# Nanobody mutations against a Pseudonocardiaceae nucleoid-associated protein

The nanobody covers a surface formed by two helical stretches and neighboring strands of its target, a nucleoid-associated protein from Pseudonocardiaceae. All structures and binding effects here are computed, and none has been tested experimentally.

Target sequence: MRDRQQRLEHMKRTFEEQSAKAGDVQRAMRELRGQGRSPDGAVTVTAAPSGAVVDLQLTEEALRRTPSALRADILSAIQMATQNATQLLDDAVGPITGNRLERIKQGLRHRDPAQEPGDG

Starting nanobody: EVQLVESGGGVVQPGGSLRLSCAASGFTFSNRLMYWYRQAAGIERELIAAILSETIPLEVDSVKGRFTISRDNSENTMYLQMNSLRAEDTGLYYCATHDQLSPGRGPAYWGQGTLVTVSS

The predicted pose of the binder on its target:
């Protein structure tokens, strides 16, 4: 009875900690932003890791381009912004949320050594 | 140009509290992922916390519950509230941020650091 109660309480705490870290990552995925910019700086895009564009900034120089050239610059900037947002998520959030989320992201073939119950 | 200036370090007894500040300028602060790092003598800088927005703080496990990261976007300032300080918290504390267009190598911009000494 007492051993079961202690194991249950330990499992509950561990699950709550992992759920809180996963919640922080999910919020970061929604709110994290990266930027992309065309080579001449005329187009700047801000995007989420999902690829959702949240801001587009154009200079006067951008407005002097043909529609086809401007379209290409915008699409390129979106791709760059998305890649940068994803990189920021990996670099900033992974180490903070601990190695368990990193192992989940790395997939099933990366096995931990068996964690032995502590002697004592 | 990007500038980060830490303040608020000092000498405090074990169990005491300090609040560090990082004043930022030269970039759009409100949507920039910001970091606190610390460096004890003879050790590499270690990530302590990150904050994406006023509502998304991320603290590493070793300081969670004792340190709280926050930001005030209207003041362009990030904070680190440090409670229940221990001797091992002694070190230089840096604020940092990434290059928006090249985030892949961790933070590119750093403050000068503010010294925290926890001594009996």
């Amino acid at each position: 009875m007492r051993d079961r109660q202690q194991r249950l309480e330990h499992m509950k705490r561990t699950f709550e900690e992992q759920s809180a870290k996963a919640g922080d990552v999910q919020r970061a995925m929604r709110e994290l932003r990266g930027q992309g910019r065309s080579p001449d700086g005329a187009v700047t895009v801000t995007a989420a890791p999902s690829g959702a564009v949240v801001d587009l900034q154009l200079t006067e120089e951008a407005l002097r381009r043909t529609p086809s050239a401007l379209r290409a610059d915008i699409l390129s900037a979106i791709q760059m912004a998305t890649q940068n947002a994803t990189q920021l998520l990996d670099d900033a959030v992974g180490p903070i949320t601990g190695n368990r989320l990193e192992r989940i992201k790395q997939g099933l073939r990366h096995r931990d050594p068996a964690q032995e119950p502590g002697d004592g | 140009e990007v500038q980060l200036v830490e303040s608020g370090g000092g000498v405090v007894q074990p169990g005491g509290s300090l609040r560090l500040s990082c004043a930022a300028s030269g970039f759009t602060f409100s949507n920039r992922l910001m970091y606190w790092y610390r460096q004890a003598a003879g050790i590499e800088r270690e990530l302590i916390a990150a904050i994406l927005s006023e509502t998304i703080p991320l603290e590493v496990d070793s300081v969670k519950g004792r340190f709280t990261i926050s930001r005030d976007n209207s003041e362009n300032t990030m904070y680190l509230q440090m409670n229940s300080l221990r001797a091992e918290d002694t070190g230089l504390y840096y604020c940092a941020t990434h290059d928006q267009l090249s985030p892949g190598r961790g933070p590119a911009y750093w403050g000068q650091g503010t010294l925290v000494t926890v001594s009996s």

Numbering is sequential along each chain, not by an antibody scheme. Initially, the nanobody's CDR1 meets target Leu32 and Ala92, CDR2 lies along the helix bearing target Glu31, and CDR3 reaches from target Gln35 to Leu88. Every mutation is in the nanobody, and each trial is made from and compared with the best design so far, called the reference.

## Trial 1

What does Ala50Asp + Pro103Ala + Gly104Arg do to binding?

Prediction: Binding is far weaker, and the variant cannot be placed reliably. In the reference, Pro103 rests against target Asn84, Gln87 and Leu88, while the other two residues make little contact. Losing the ring or adding charges could be responsible.

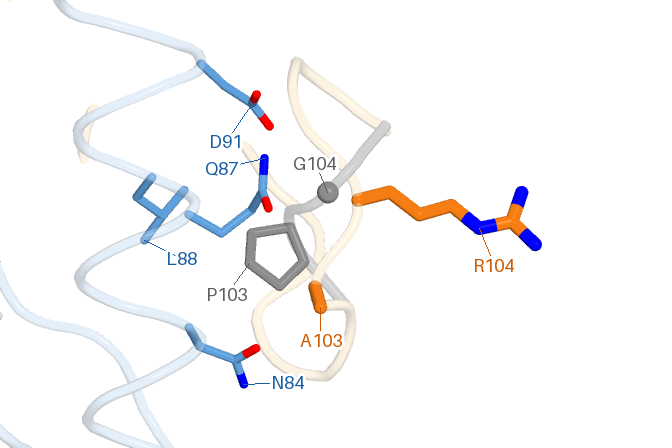
Pro103Ala + Gly104Arg overlaid on the reference pose near target Asn84, Gln87, Leu88 and Asp91, with old side chains gray, new ones orange and target residues blue. Only one of the repeated predictions is pictured each time, with dashes for its possible hydrogen bonds; some don't hold up in repeat predictions, and the text doesn't count them.

## Trial 2

Does removing a hydroxyl through Tyr35Phe matter?

Prediction: Binding is about the same, so the reference stays. This CDR1 position loses its contact with target Ala92, and CDR2 loses some packing against target Glu31 and Asp24, apparently at little cost.

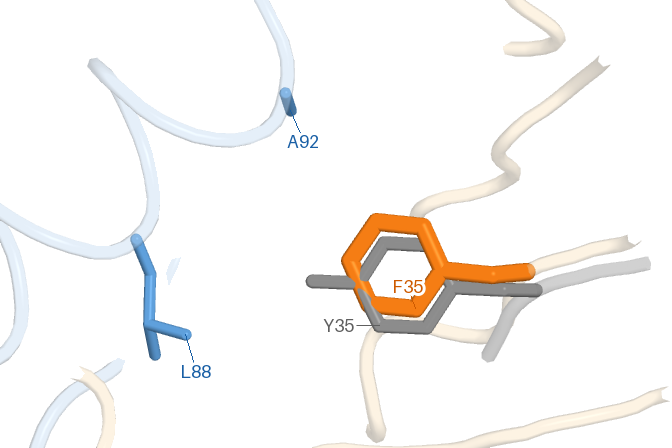
Tyr35Phe beside target Leu88 and Ala92.

## Trial 3

How does Leu101Phe in CDR3 fare?

Prediction: The variant is predicted to bind more tightly and becomes the reference. Phe101 keeps leucine's contacts with target Gln35, Gly36 and Arg37 and the backbone hydrogen bond to Asn84, and also reaches target Thr44 and Met80. The larger ring probably covers this patch more fully. Elsewhere, nanobody Leu47 now meets target Pro95, and nanobody Gln100 hydrogen-bonds to target Gln35.

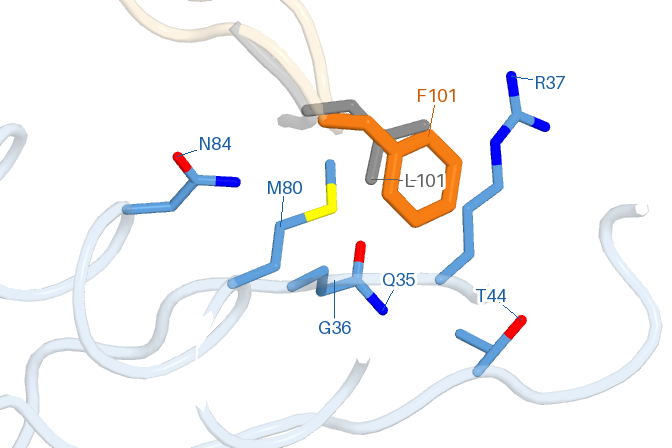
Leu101Phe among target Gln35, Arg37, Thr44 and Met80.

## Trial 4

What follows from Phe101Lys + Gly104Asn + Arg105Pro?

Prediction: Binding is much weaker, with no dependable pose. Lysine replaces the well-packed ring with a flexible, charged chain, a plausible cause. Gly104 and Arg105 only graze target Gln87 and Asp91, but replacing them could reshape CDR3.

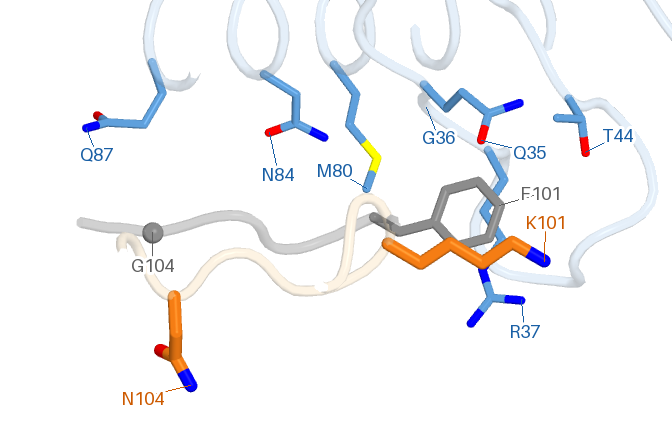
Phe101Lys + Gly104Asn overlaid on the reference pose near target Arg37, Met80 and Gln87.

## Trial 5

What does Gly104Arg do alone?

Prediction: Binding is essentially unchanged, and glycine stays. Both residues merely brush target Gln87 and Asp91. This tolerance points toward the other mutations in trial 1, although the reference has since changed.

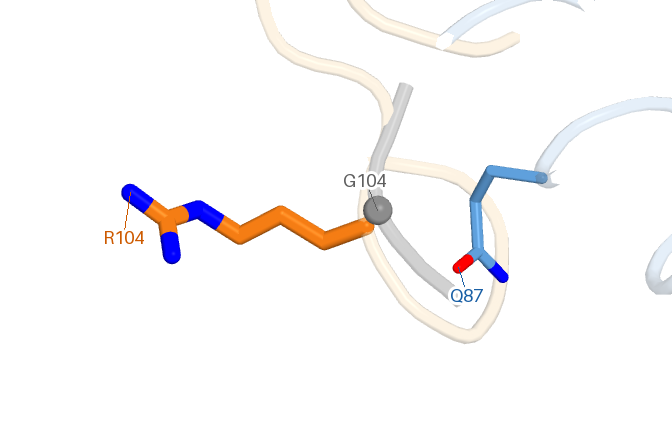
Gly104Arg beside target Gln87.

## Trial 6

How does Phe101Glu, near target Arg37, affect binding?

Prediction: The variant is predicted to bind far more weakly, and no reliable pose emerges. Glutamate could in principle pair with arginine, but charge seems a poor substitute for the ring's broad packing against the target's strands and Met80.

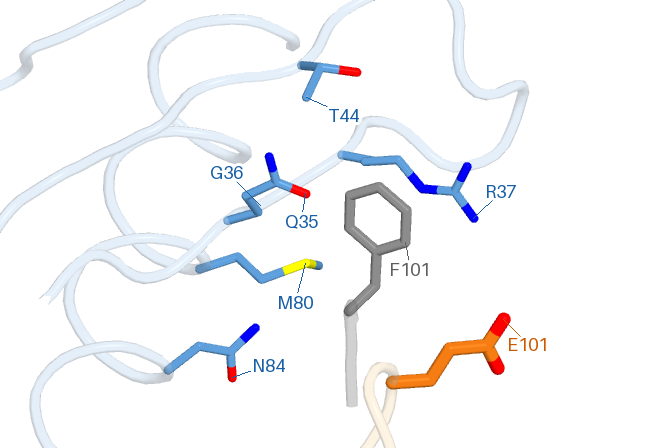
Phe101Glu with target Gln35, Arg37, Thr44 and Met80.

## Trial 7

What happens next door with Ser102Glu?

Prediction: Binding holds roughly level, and serine stays. Ser102 skims target Asn84, whereas glutamate finds no steady partner and may face solvent. Nanobody Pro103 loses contact with target Gln87 without evident penalty.

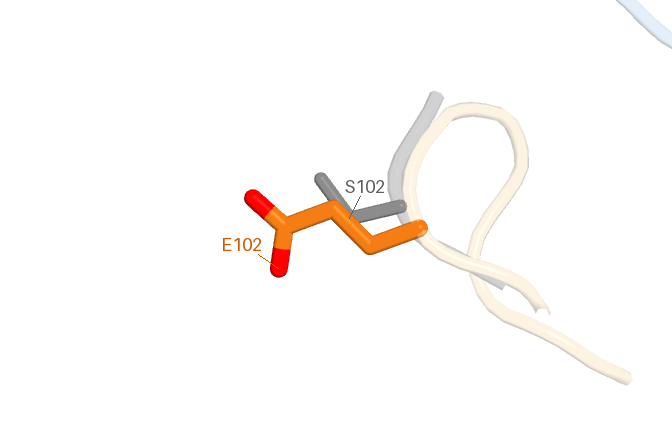
Ser102Glu with the reference overlaid on the new pose and no target residue close enough to draw.

## Trial 8

How does Ala50Ser + Leu52Lys + Ser102Gly compare with the reference?

Prediction: Binding is far weaker, and the pose is uncertain. Leu52 sits against target Ala28 and Leu32 in the reference, a nonpolar patch that probably suits lysine poorly. The other two positions make only marginal contact, though their mutations may contribute.

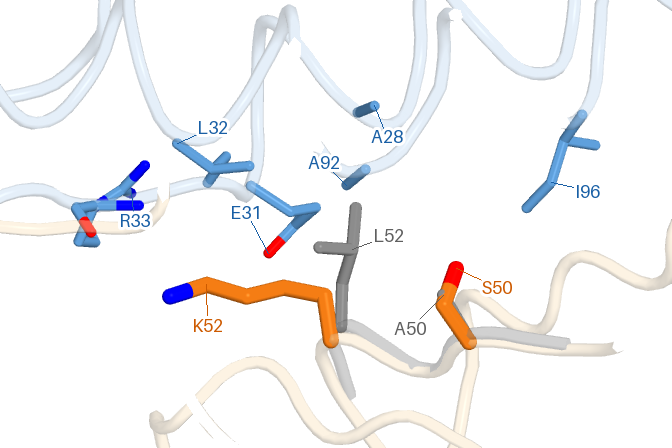
Ala50Ser + Leu52Lys overlaid on the reference pose near target Ala28, Leu32 and Ala92.

## Trial 9

What is the effect of Tyr35Phe + Leu58Asp + Phe101Leu?

Prediction: Binding is weaker, without a trustworthy pose. Phe101Leu reverses trial 3, while Tyr35Phe alone is neutral in trial 2. Leu58 lies against target Asp24 and Ile96, so aspartate there may add charge repulsion and sacrifice nonpolar contact.

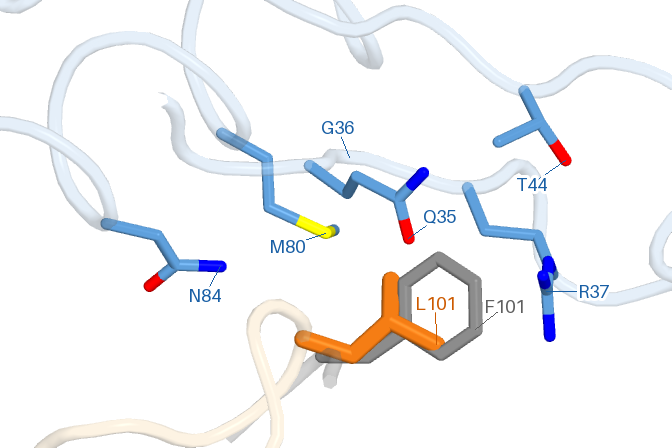
Phe101Leu with target Gln35, Arg37, Thr44 and Met80.

## Trial 10

Does the isomer swap Leu52Ile make a difference?

Prediction: Predicted binding is stronger, and Ile52 joins the reference. It retains contact with target Ala28 and Leu32 and adds Glu31. Branching nearer the backbone may fit this helix better.

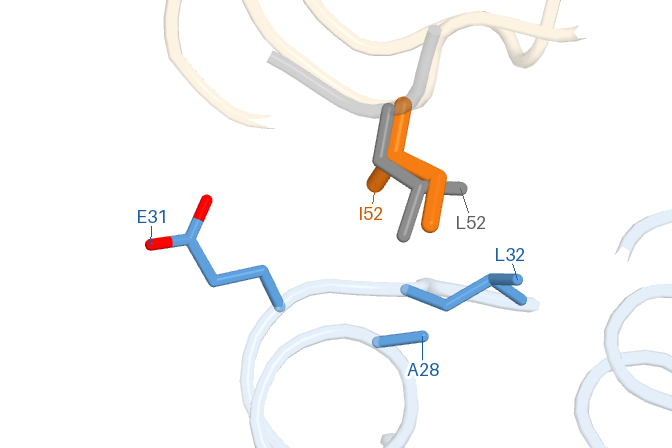
Leu52Ile against target Ala28, Glu31 and Leu32.

## Trial 11

What comes of shortening a CDR1 side chain with Leu33Val?

Prediction: The variant is predicted to bind more tightly and is carried forward. Leu33 touches target Leu88 and Ala92, whereas Val33 touches target Leu32. Both arrangements are nonpolar, and the contacts alone do not explain the gain.

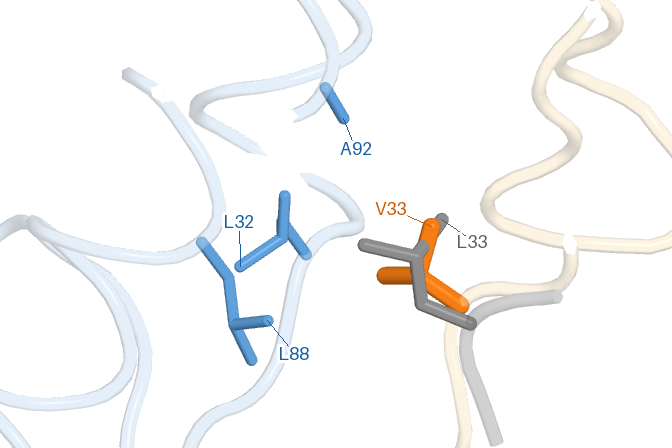
Leu33Val among target Leu32, Leu88 and Ala92.

## Trial 12

How does binding respond to Asn31Gly + Ile56Val + Gln100Glu?

Prediction: Stronger binding is predicted, and all three enter the reference. Val56 keeps target Arg27 and Glu31 and adds Ala28, while nanobody Val60 gains target Ile96. Glu100 still lies against target Gln35 but loses the hydrogen bond, and Gly31 gives up only glancing contacts. Closer seating around CDR2 may help, but no single mutation can be credited.

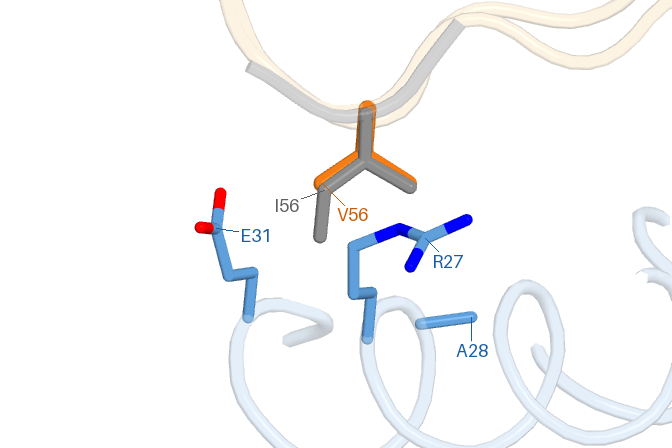
Ile56Val against target Arg27, Ala28 and Glu31.

## Trial 13

What does Glu100Asp + Phe101His + Pro103Gln do?

Prediction: Binding is much weaker. His101 contacts and hydrogen-bonds to target Arg37 but loses phenylalanine's other partners. Asp100 and Gln103 scarcely reach target Gln35 and Asn84, respectively, and nanobody Leu47 leaves target Ile96. The new hydrogen bond apparently cannot repay the lost packing.

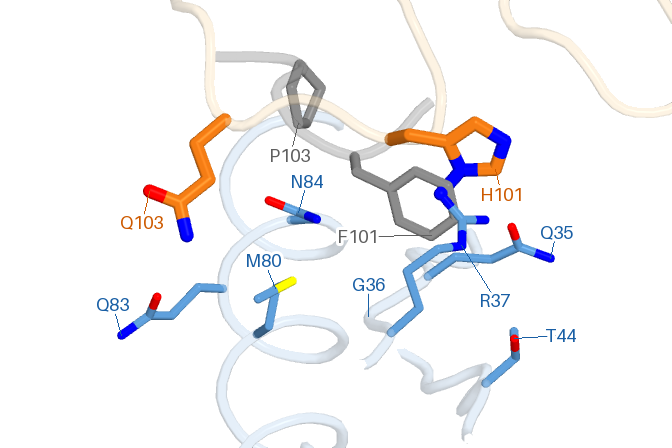
Phe101His + Pro103Gln near target Gln35, Arg37, Met80 and Asn84.

## Trial 14

How does Pro103Val fare?

Prediction: Binding is comparable, so proline stays. Valine preserves the contacts with target Asn84 and Leu88 and adds Gln87, suggesting that another compact, nonpolar side chain can stand in for the ring.

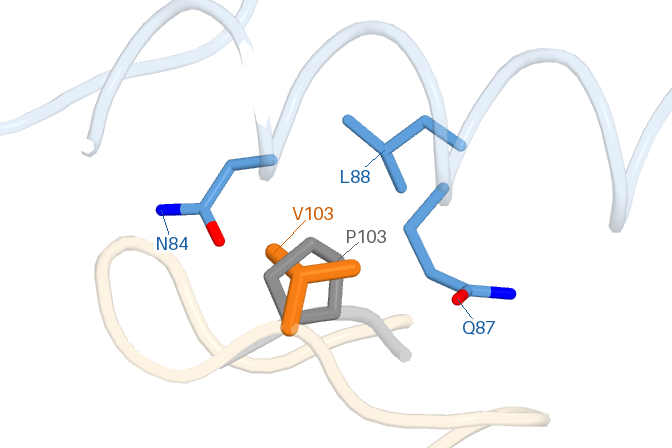
Pro103Val against target Asn84, Gln87 and Leu88.

## Trial 15

And what about Pro103Arg?

Prediction: This variant is predicted to bind more weakly. Arginine loses target Leu88 and only grazes Asn84, probably being too long and polar for the site. Nanobody Ser102 picks up target Leu88, but nanobody Glu100 loses its packing against target Gln35.

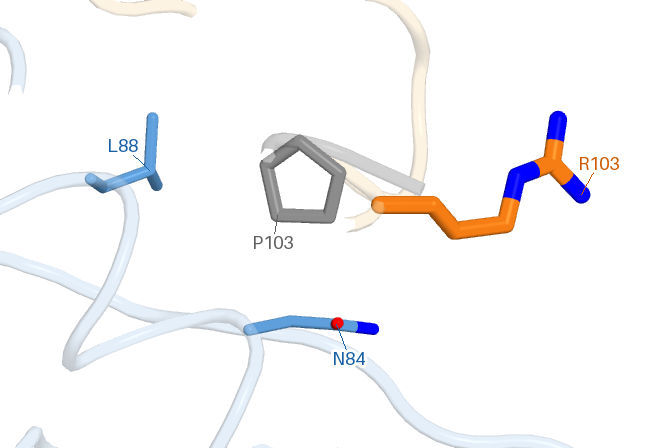
Pro103Arg beside target Asn84 and Leu88.

## Trial 16

What results from Glu100Gln + Phe101Leu + Gly104Asn?

Prediction: Binding is weaker, and the reference stands. Leu101 keeps most of the ring's contacts but misses target Thr44, while positions 100 and 104 keep the same partners. Nanobody Pro103 gains target Gln87, and nanobody Leu47 loses target Ile96. Trial 3 makes removal of the ring the likeliest cause.

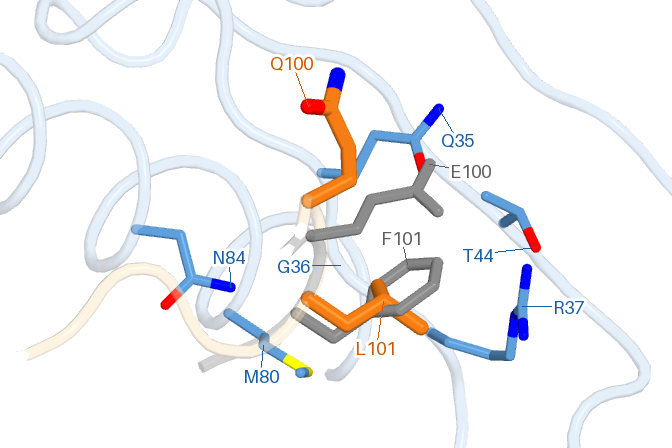
Glu100Gln + Phe101Leu near target Gln35, Arg37, Thr44 and Met80.

## What this target wants from a binder

The best design carries Asn31Gly + Leu33Val + Leu52Ile + Ile56Val + Gln100Glu + Leu101Phe. It is predicted to bind far more tightly than the start, and its interface is modeled with moderate confidence.

Final nanobody: EVQLVESGGGVVQPGGSLRLSCAASGFTFSGRVMYWYRQAAGIERELIAAIISETVPLEVDSVKGRFTISRDNSENTMYLQMNSLRAEDTGLYYCATHDEFSPGRGPAYWGQGTLVTVSS

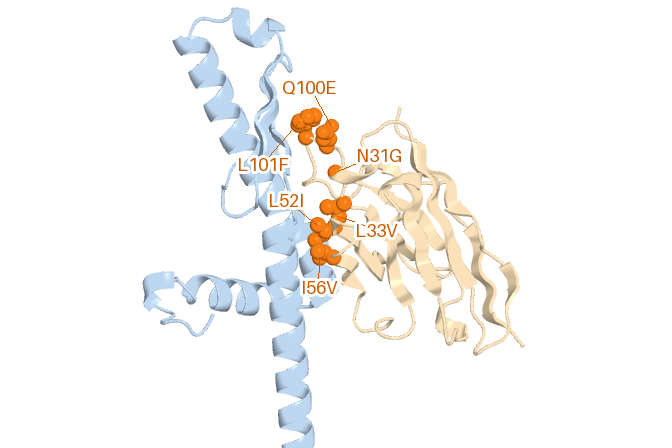
The final complex, with the target pale blue, the nanobody pale orange and side chains that differ from the start as orange spheres.

In CDR3, the predictions favor phenylalanine at 101, spanning the target's strands and Met80, and proline or valine at 103 against target Asn84 and Leu88. Along the helices they favor branched, nonpolar nanobody residues: Val33, Ile52 and, less certainly, Val56 and Leu58. Nanobody Ser53 and Thr55 hydrogen-bond to target Glu31, and nanobody Asp61 and Lys64 form salt bridges with target Lys21 and Asp24, respectively, though no trial probes these.

Charge is tolerated as Glu102 or Arg104, where contact is slight. The predictions argue against charged or polar replacements at 101 and 103 and, on the evidence of combined mutations only, against charge at 50, 52 and 58.